# Minibinder variants against archaeal ribonuclease P protein component 2

Target: MKDKPLPKSLREKKRYIAFQAYGQGIDQKAIGKAIYTSAGRLLGRLEMAKAGISIITFDEKTKKGILRVSTKYADHAKASLLFIQSIDDQETIVHSLVSSGMLKKAKAVLV

Starting binder: MKKLRKAIQDKLIKFFKEIKREEWADKLAKDGPSKIGDYVFLIHDDLGIEPFEKAYLKGIKEFKKSQ

Backbone model:
């Protein structure tokens, strides 16, 4: 009798969220800090550690990027984007474009 | 940016009225377009983020059509 691997539904899963920002002078460090700060306000420190948000890429010309987050916290990550109101005292809007378990699908909207 | 935020504000106010939260619509109208993101905190568990995000994105789409 063979040992089964854990079902896919029991393994930790990630979502890739492509996002769009509007505003002036936004670099990857600034958007990353804004996203982390916003998510921290919504989740608190314990849940923030579980969410595991990281910025995969950000194009400073188009202001599109991708974040990775634990699947259980994908909706909180999307909410945290909408919660951002400014970056470096400049009014900013950030919203999701697509959410996917596949990085390649999320990258497709960046072109 | 002010016009984009105003378009989003208008759709969120309409959304709050549609879900029978007139108090949220009134408060957002008084707060102005600079505060639209703060309202994500008011989303109840039974609604989730999706209806709020849809209304938000409708505002963005409407603004882009008017450009």
């Amino acid at each position: 009798m063979k040992d089964k691997p854990l079902p896919k539904s029991l393994r930790e899963k990630k979502r890739y969220i492509a996002f769009q920002a509007y505003g002036q002078g936004i670099d990857q460090k600034a958007i990353g800090k804004a996203i982390y700060t916003s998510a921290g306000r919504l989740l608190g420190r314990l849940e923030m550690a579980k969410a595991g948000i990281s910025i995969i890429t950000f194009d400073e010309k188009t202001k599109k990027g991708i974040l990775r987050v634990s699947t259980k916290y994908a909706d909180h990550a999307k909410a945290s984007l909408l919660f951002i109101q400014s970056i470096d005292d400049q009014e900013t809007i950030v919203h999701s474009l697509v959410s996917s378990g596949m990085l390649k699908k999320a990258k497709a909207v960046l072109v | 940016m002010k016009k984009l935020r105003k378009a989003i504000q208008d759709k969120l106010i309409k959304f709050f009225k549609e879900i029978k939260r007139e108090e949220w619509a009134d408060k957002l109208a008084k707060d102005g377009p600079s505060k639209i993101g703060d309202y994500v905190f008011l989303i109840h568990d039974d609604l989730g983020i999706e209806p709020f995000e849809k209304a938000y994105l409708k505002g963005i789409k409407e603004f882009k059509k008017s450009q």

All structures and outcomes here are computed predictions, not experimental measurements.

## L4G + K35N + D38E

With L4G + K35N + D38E, predicted affinity falls far below that of the reference, the best design so far (here the starting binder). G4 gives up leucine's packing on target Y22 and barely reaches I93. E38 rests on target F83 instead of hydrogen bonding to Q85, while position 35 stays peripheral.

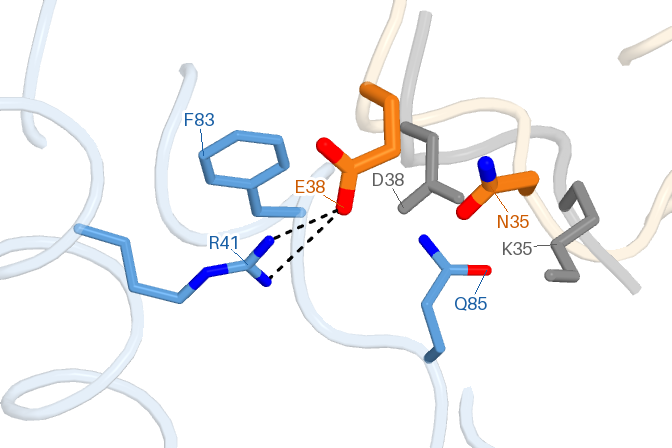
D38E and K35N near target R41, F83 and Q85, with old side chains gray, new ones orange and target residues blue. These views use one predicted model apiece and draw its polar contacts as dashes; a bond that most other predictions lack is treated as absent in the text.

## S34A + G37H + Y56R + L57W

With S34A + G37H + Y56R + L57W, modelled association deteriorates sharply, and no reliable pose emerges. Y56R puts a charge where a ring covered the target's hydrophobic L82 and I93, a plausible cost. Added bulk at 37 and 57 may also interfere.

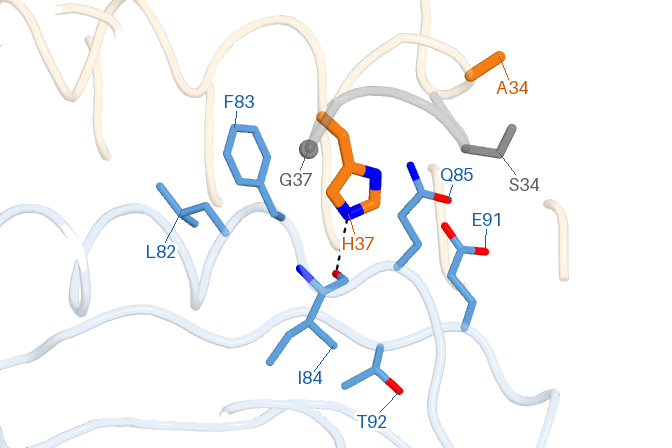
G37H and S34A near target L82, F83, Q85 and E91.

## S34A + V40K + I49V

With S34A + V40K + I49V in place, predicted binding is much weaker than for the reference. V40 packed on target A79 and F83, whereas K40 leaves A79 and approaches target R41, probably repelling it. V49 keeps isoleucine's partners, but binder D38 loses its hydrogen bond to target Q85.

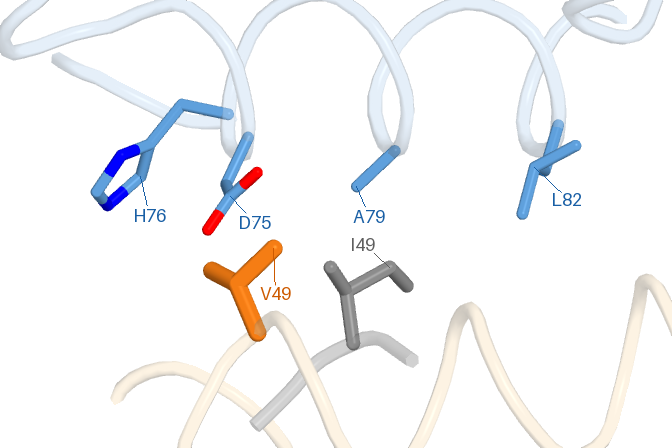
I49V near target D75, A79 and L82.

## S34D + G37D + I49T + K64M

When you put S34D + G37D + I49T + K64M into the binder, expected affinity drops steeply. D34 sits near the like charge of target E91, M64 cannot keep lysine's hydrogen bond to target Y22, and binder E53 loses its salt bridge to target K78. New hydrogen bonds from T49 to target D75 apparently do not compensate.

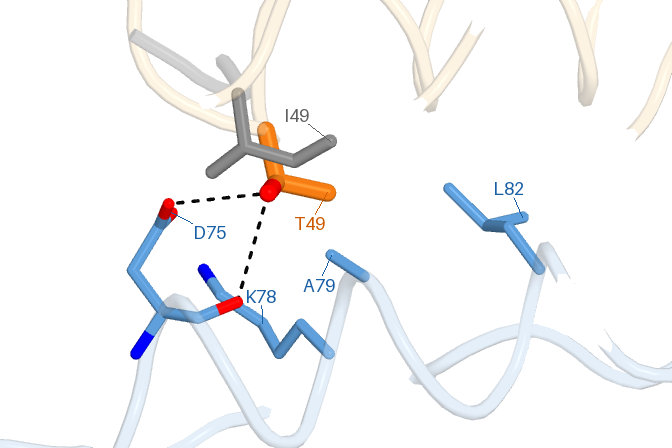
I49T near target D75, K78 and A79.

## W24I + F41Y + I43M + F52L

With W24I + F41Y + I43M + F52L, predicted affinity rises, and this variant becomes the reference. Y41 keeps phenylalanine's packing on target L42 and F83 and also reaches target R41. Binder I8 gains contact with target I93.

Positions 24 and 43 make no steady contact, L52 withdraws from target L82, and binder R5 loses its hydrogen bonds to the target backbone. The contacts therefore only partly explain the gain.

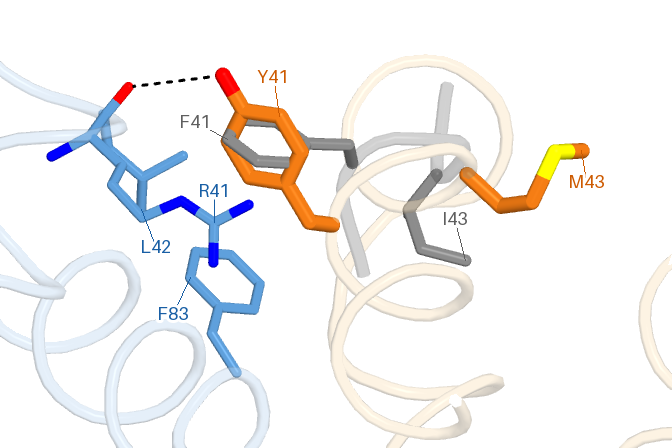
F41Y and I43M near target R41, L42 and F83.

## G37N + Y56F + L57K

With G37N + Y56F + L57K, modelled association improves, and all three mutations carry forward. G37 offered only a backbone hydrogen bond to target Q85. N37, whose amide suits exposed backbone, bonds to the main chain of target L82 and I84 and packs on F83.

F56 still covers target L82 and I93, and K57 trades packing on target H95 for hydrogen bonds to S96. Binder R5 regains its backbone partners, although D38 lets go of target Q85. The credit cannot be divided among the mutations.

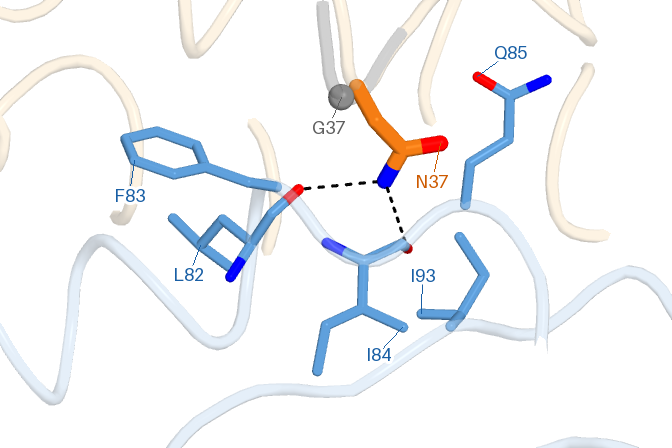
G37N near target L82, F83, I84 and Q85.

## N37W + Y41A + K57S

With N37W + Y41A + K57S in place, computed binding is far weaker than for the reference. W37 reaches target I93 but drops the hydrogen bond to I84. A41 is too short to cover target R41 and F83, and S57 no longer bonds to target S96.

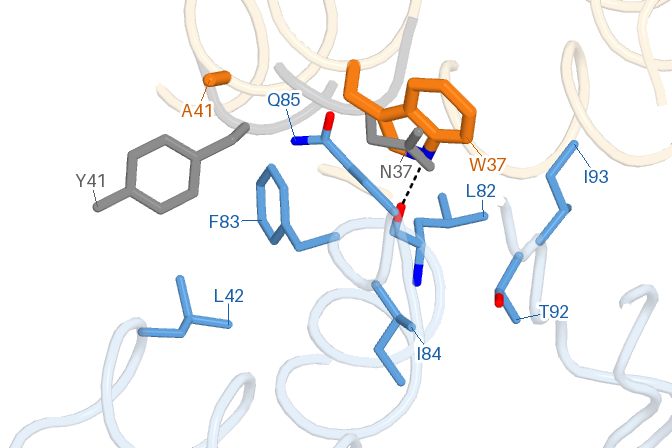
N37W and Y41A near target L82, F83, I84 and I93.

## L4I + R5N + I49L + E53Y

When you put L4I + R5N + I49L + E53Y into the binder, predicted affinity plunges and the pose becomes uncertain. R5 formed a salt bridge with target E91 and hydrogen bonds to the backbone of Q85 and T92. E53 paired with target K78 and S96. The neutral replacements cannot form either salt bridge, which may matter more than the two conservative swaps.

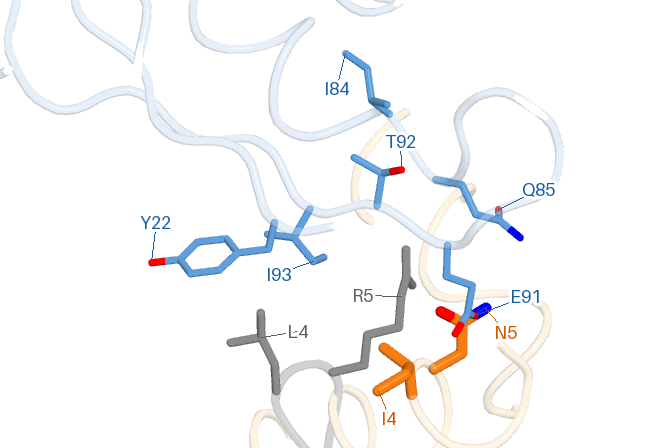
R5N and L4I, laid onto the reference pose, near target Y22, Q85, E91 and T92.

## L4M + I8A + Y41N

With L4M + I8A + Y41N, expected affinity falls sharply. M4 keeps leucine's partners, but A8 loses target I93, and N41 retains target F83 while losing target R41. As with alanine, a short side chain at 41 seems to cover too little surface.

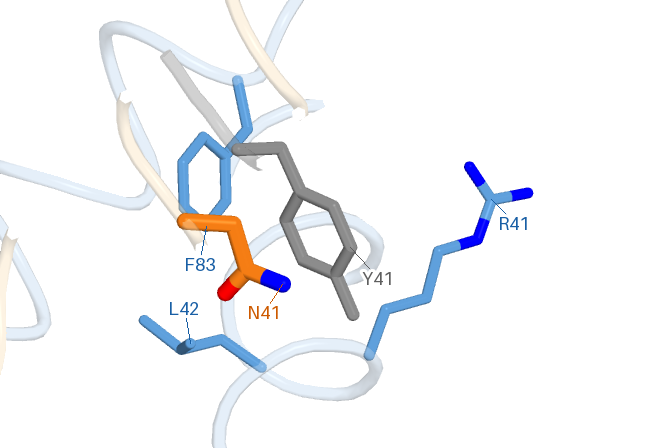
Y41N near target R41, L42 and F83.

## R5K + I49L + E53S

With R5K + I49L + E53S, modelled association deteriorates badly, leaving no dependable pose. Lysine keeps the charge at 5 but lacks arginine's branched array of hydrogen-bond donors. S53 removes the acid facing target K78, so either change could be responsible, and I49L may contribute.

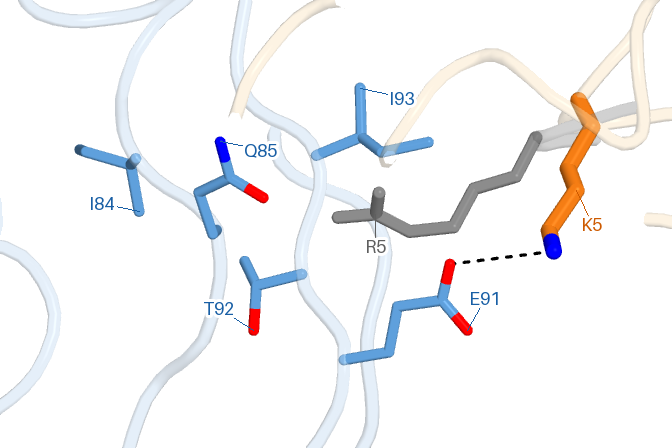
R5K near target Q85, E91 and T92.

## I8F + S34E + I49V

With I8F + S34E + I49V in place, predicted binding is much weaker than for the reference. F8 still packs on target I93, E34 loses a backbone hydrogen bond to target Q85, and V49 shifts from target L82 toward D75 and K78. These modest changes do not clearly explain so large a drop.

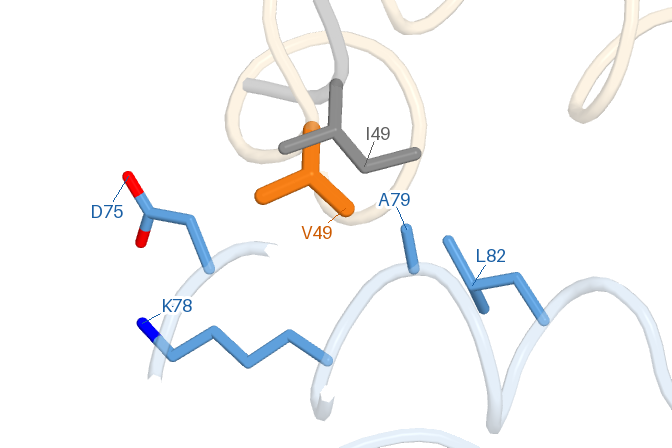
I49V near target D75, K78, A79 and L82.

## V40A + Y41R + I49A

When you put V40A + Y41R + I49A into the binder, predicted affinity rises, and the variant becomes the reference. Both alanines release target L82. A40 stays on target F83, while A49 packs on target K78 and A79 and makes a backbone hydrogen bond to D75. Binder H44 now engages target D75 and A79, suggesting that smaller neighbors let it settle in.

Binder R41 keeps tyrosine's packing on target R41 and F83 despite the like charge. Binder E53 loses its salt bridge to target K78, so that pairing appears dispensable.

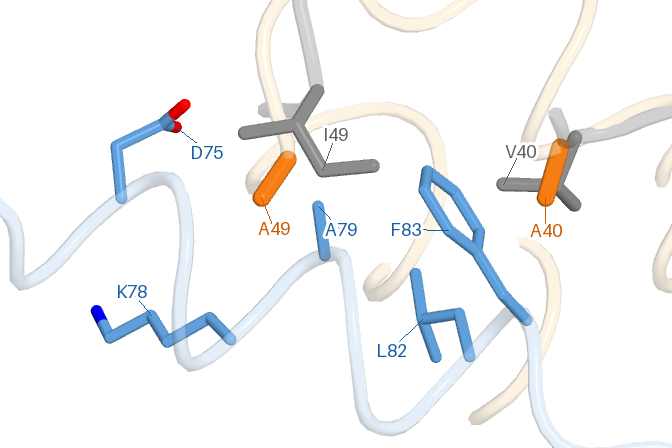
I49A and V40A near target D75, K78, A79 and F83.

## R5I + L52P + E53V

With R5I + L52P + E53V, computed affinity falls steeply, and the model cannot place the binder reliably. Hydrophobic side chains cannot reproduce the polar links from R5 to target Q85, E91 and T92, or from E53 to target S96. Proline may also distort the binder's fourth helix.

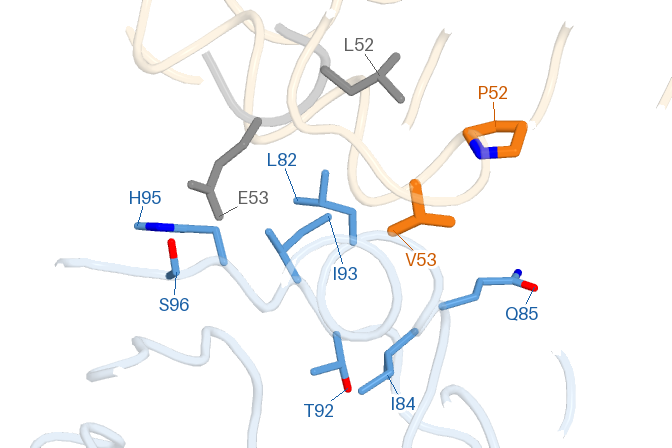
E53V and L52P, laid onto the reference pose, near target L82, H95 and S96.

## A49G + E53G + K57P

With A49G + E53G + K57P, predicted association deteriorates severely, with no trustworthy pose. The mutations remove side chains that met target K78, A79, L82, H95 and S96. Two glycines and a proline probably also destabilize the helix that carries them.

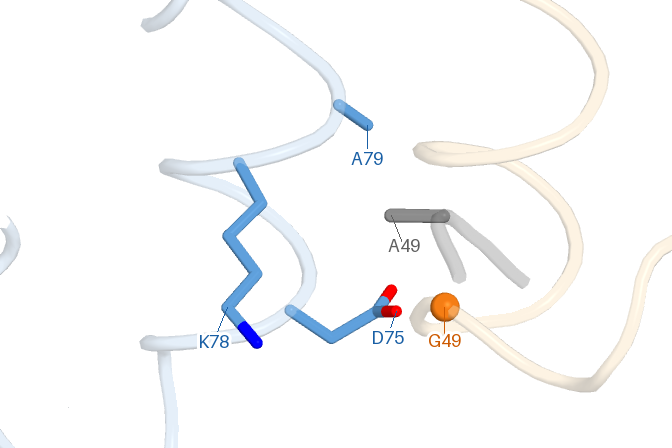
A49G, laid onto the reference pose, near target D75, K78 and A79.

## L4A + N37D + H44F + L52S

With L4A + N37D + H44F + L52S in place, expected binding is far weaker than for the reference, and the pose is unresolved. Unlike asparagine, D37 has no side-chain donor for target backbone carbonyls. F44 cannot keep histidine's hydrogen bond to target D75, and A4 offers target Y22 less surface.

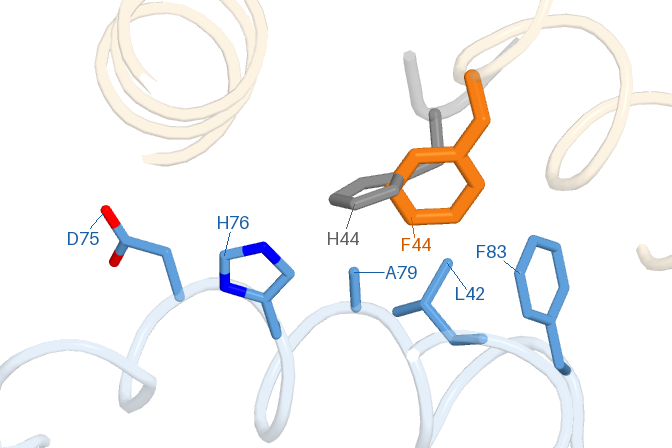
H44F near target L42, D75, A79 and F83.

## S34P + A40L + L52Y

When you put S34P + A40L + L52Y into the binder, modelled affinity drops greatly. L40 contacts target L42 instead of F83, Y52 moves onto target L82 and F83, and binder R5 loses its hydrogen bond to target Q85. The added bulk may shift the binder, though proline in its third helix could also be costly.

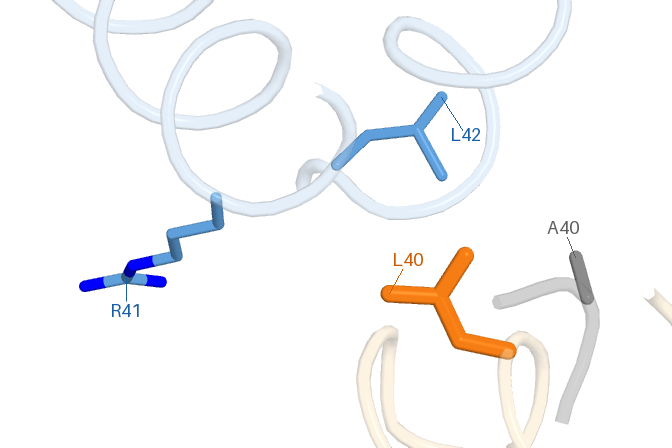
A40L near target R41 and L42, with the old binder laid onto the new pose.

## R5A + A49V + I60L + K64R

With R5A + A49V + I60L + K64R, predicted affinity falls sharply, and no convincing pose remains. A5 removes arginine's network with target Q85, E91 and T92, the likeliest cause. V49 adds bulk beside target A79, and L60 reshapes a side chain that packed on target Y22 and H95.

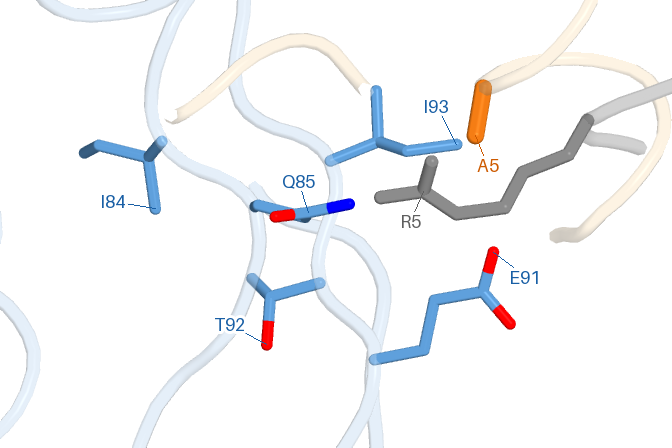
R5A near target Q85, E91 and T92.

## L4F + H44Y + E53A + K57R

With L4F + H44Y + E53A + K57R, computed association deteriorates strongly, again without a reliable pose. A53 lacks the carboxylate that bonded to target S96. Y44 may be too large for histidine's place among target L42, D75, A79 and F83, and the effects of F4 and R57 cannot be separated out.

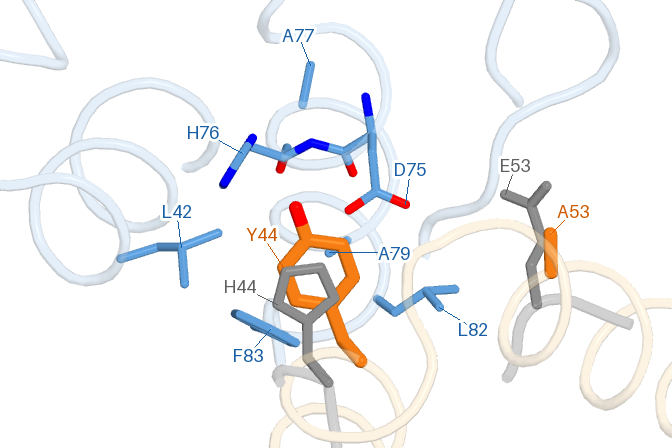
H44Y and E53A, laid onto the reference pose, near target D75, A79, L82 and F83.

## The best design and what the target wants

The best design carries W24I + G37N + V40A + Y41R + I43M + I49A + F52L + Y56F + L57K. It has a confidently modelled interface and is predicted to bind far better than the starting binder.

Final binder: MKKLRKAIQDKLIKFFKEIKREEIADKLAKDGPSKINDYARLMHDDLGAEPLEKAFKKGIKEFKKSQ

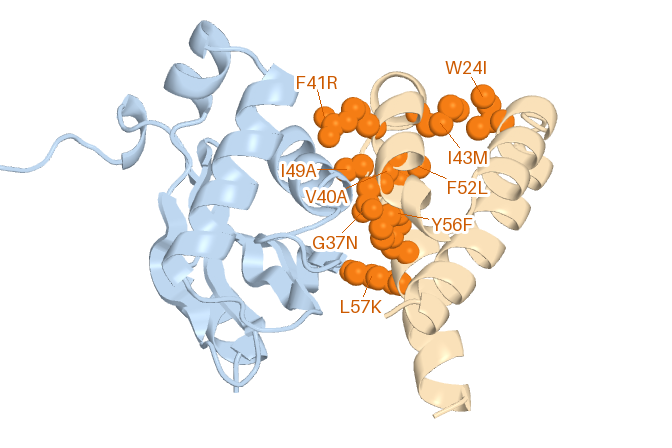
The whole final complex, with the target pale blue, the binder pale orange and side chains that differ from the start as orange spheres.

Because mutations always come in groups, single-position preferences are inferences. The predictions favor arginine at binder position 5, facing target E91 and the Q85 and T92 backbone, and glutamate at 53, facing target S96. Every variant that replaces either loses a reliable pose. They also favor asparagine at 37 for the target's L82 and I84 backbone, histidine at 44 for D75, and lysine at 57 beside H95 and S96.

Binder M1, L4, I8, F56 and I60 supply hydrophobic cover across target Y22, L82, I93 and H95. Against the target's helical face around A79 and F83, the favored combination is alanine at 40 and 49 with a large side chain, such as arginine, at 41.

The predictions argue against short side chains at 41, lysine or leucine at 40, acids at 34 or 37, larger rings at 44, and new glycines or prolines in the contact helices.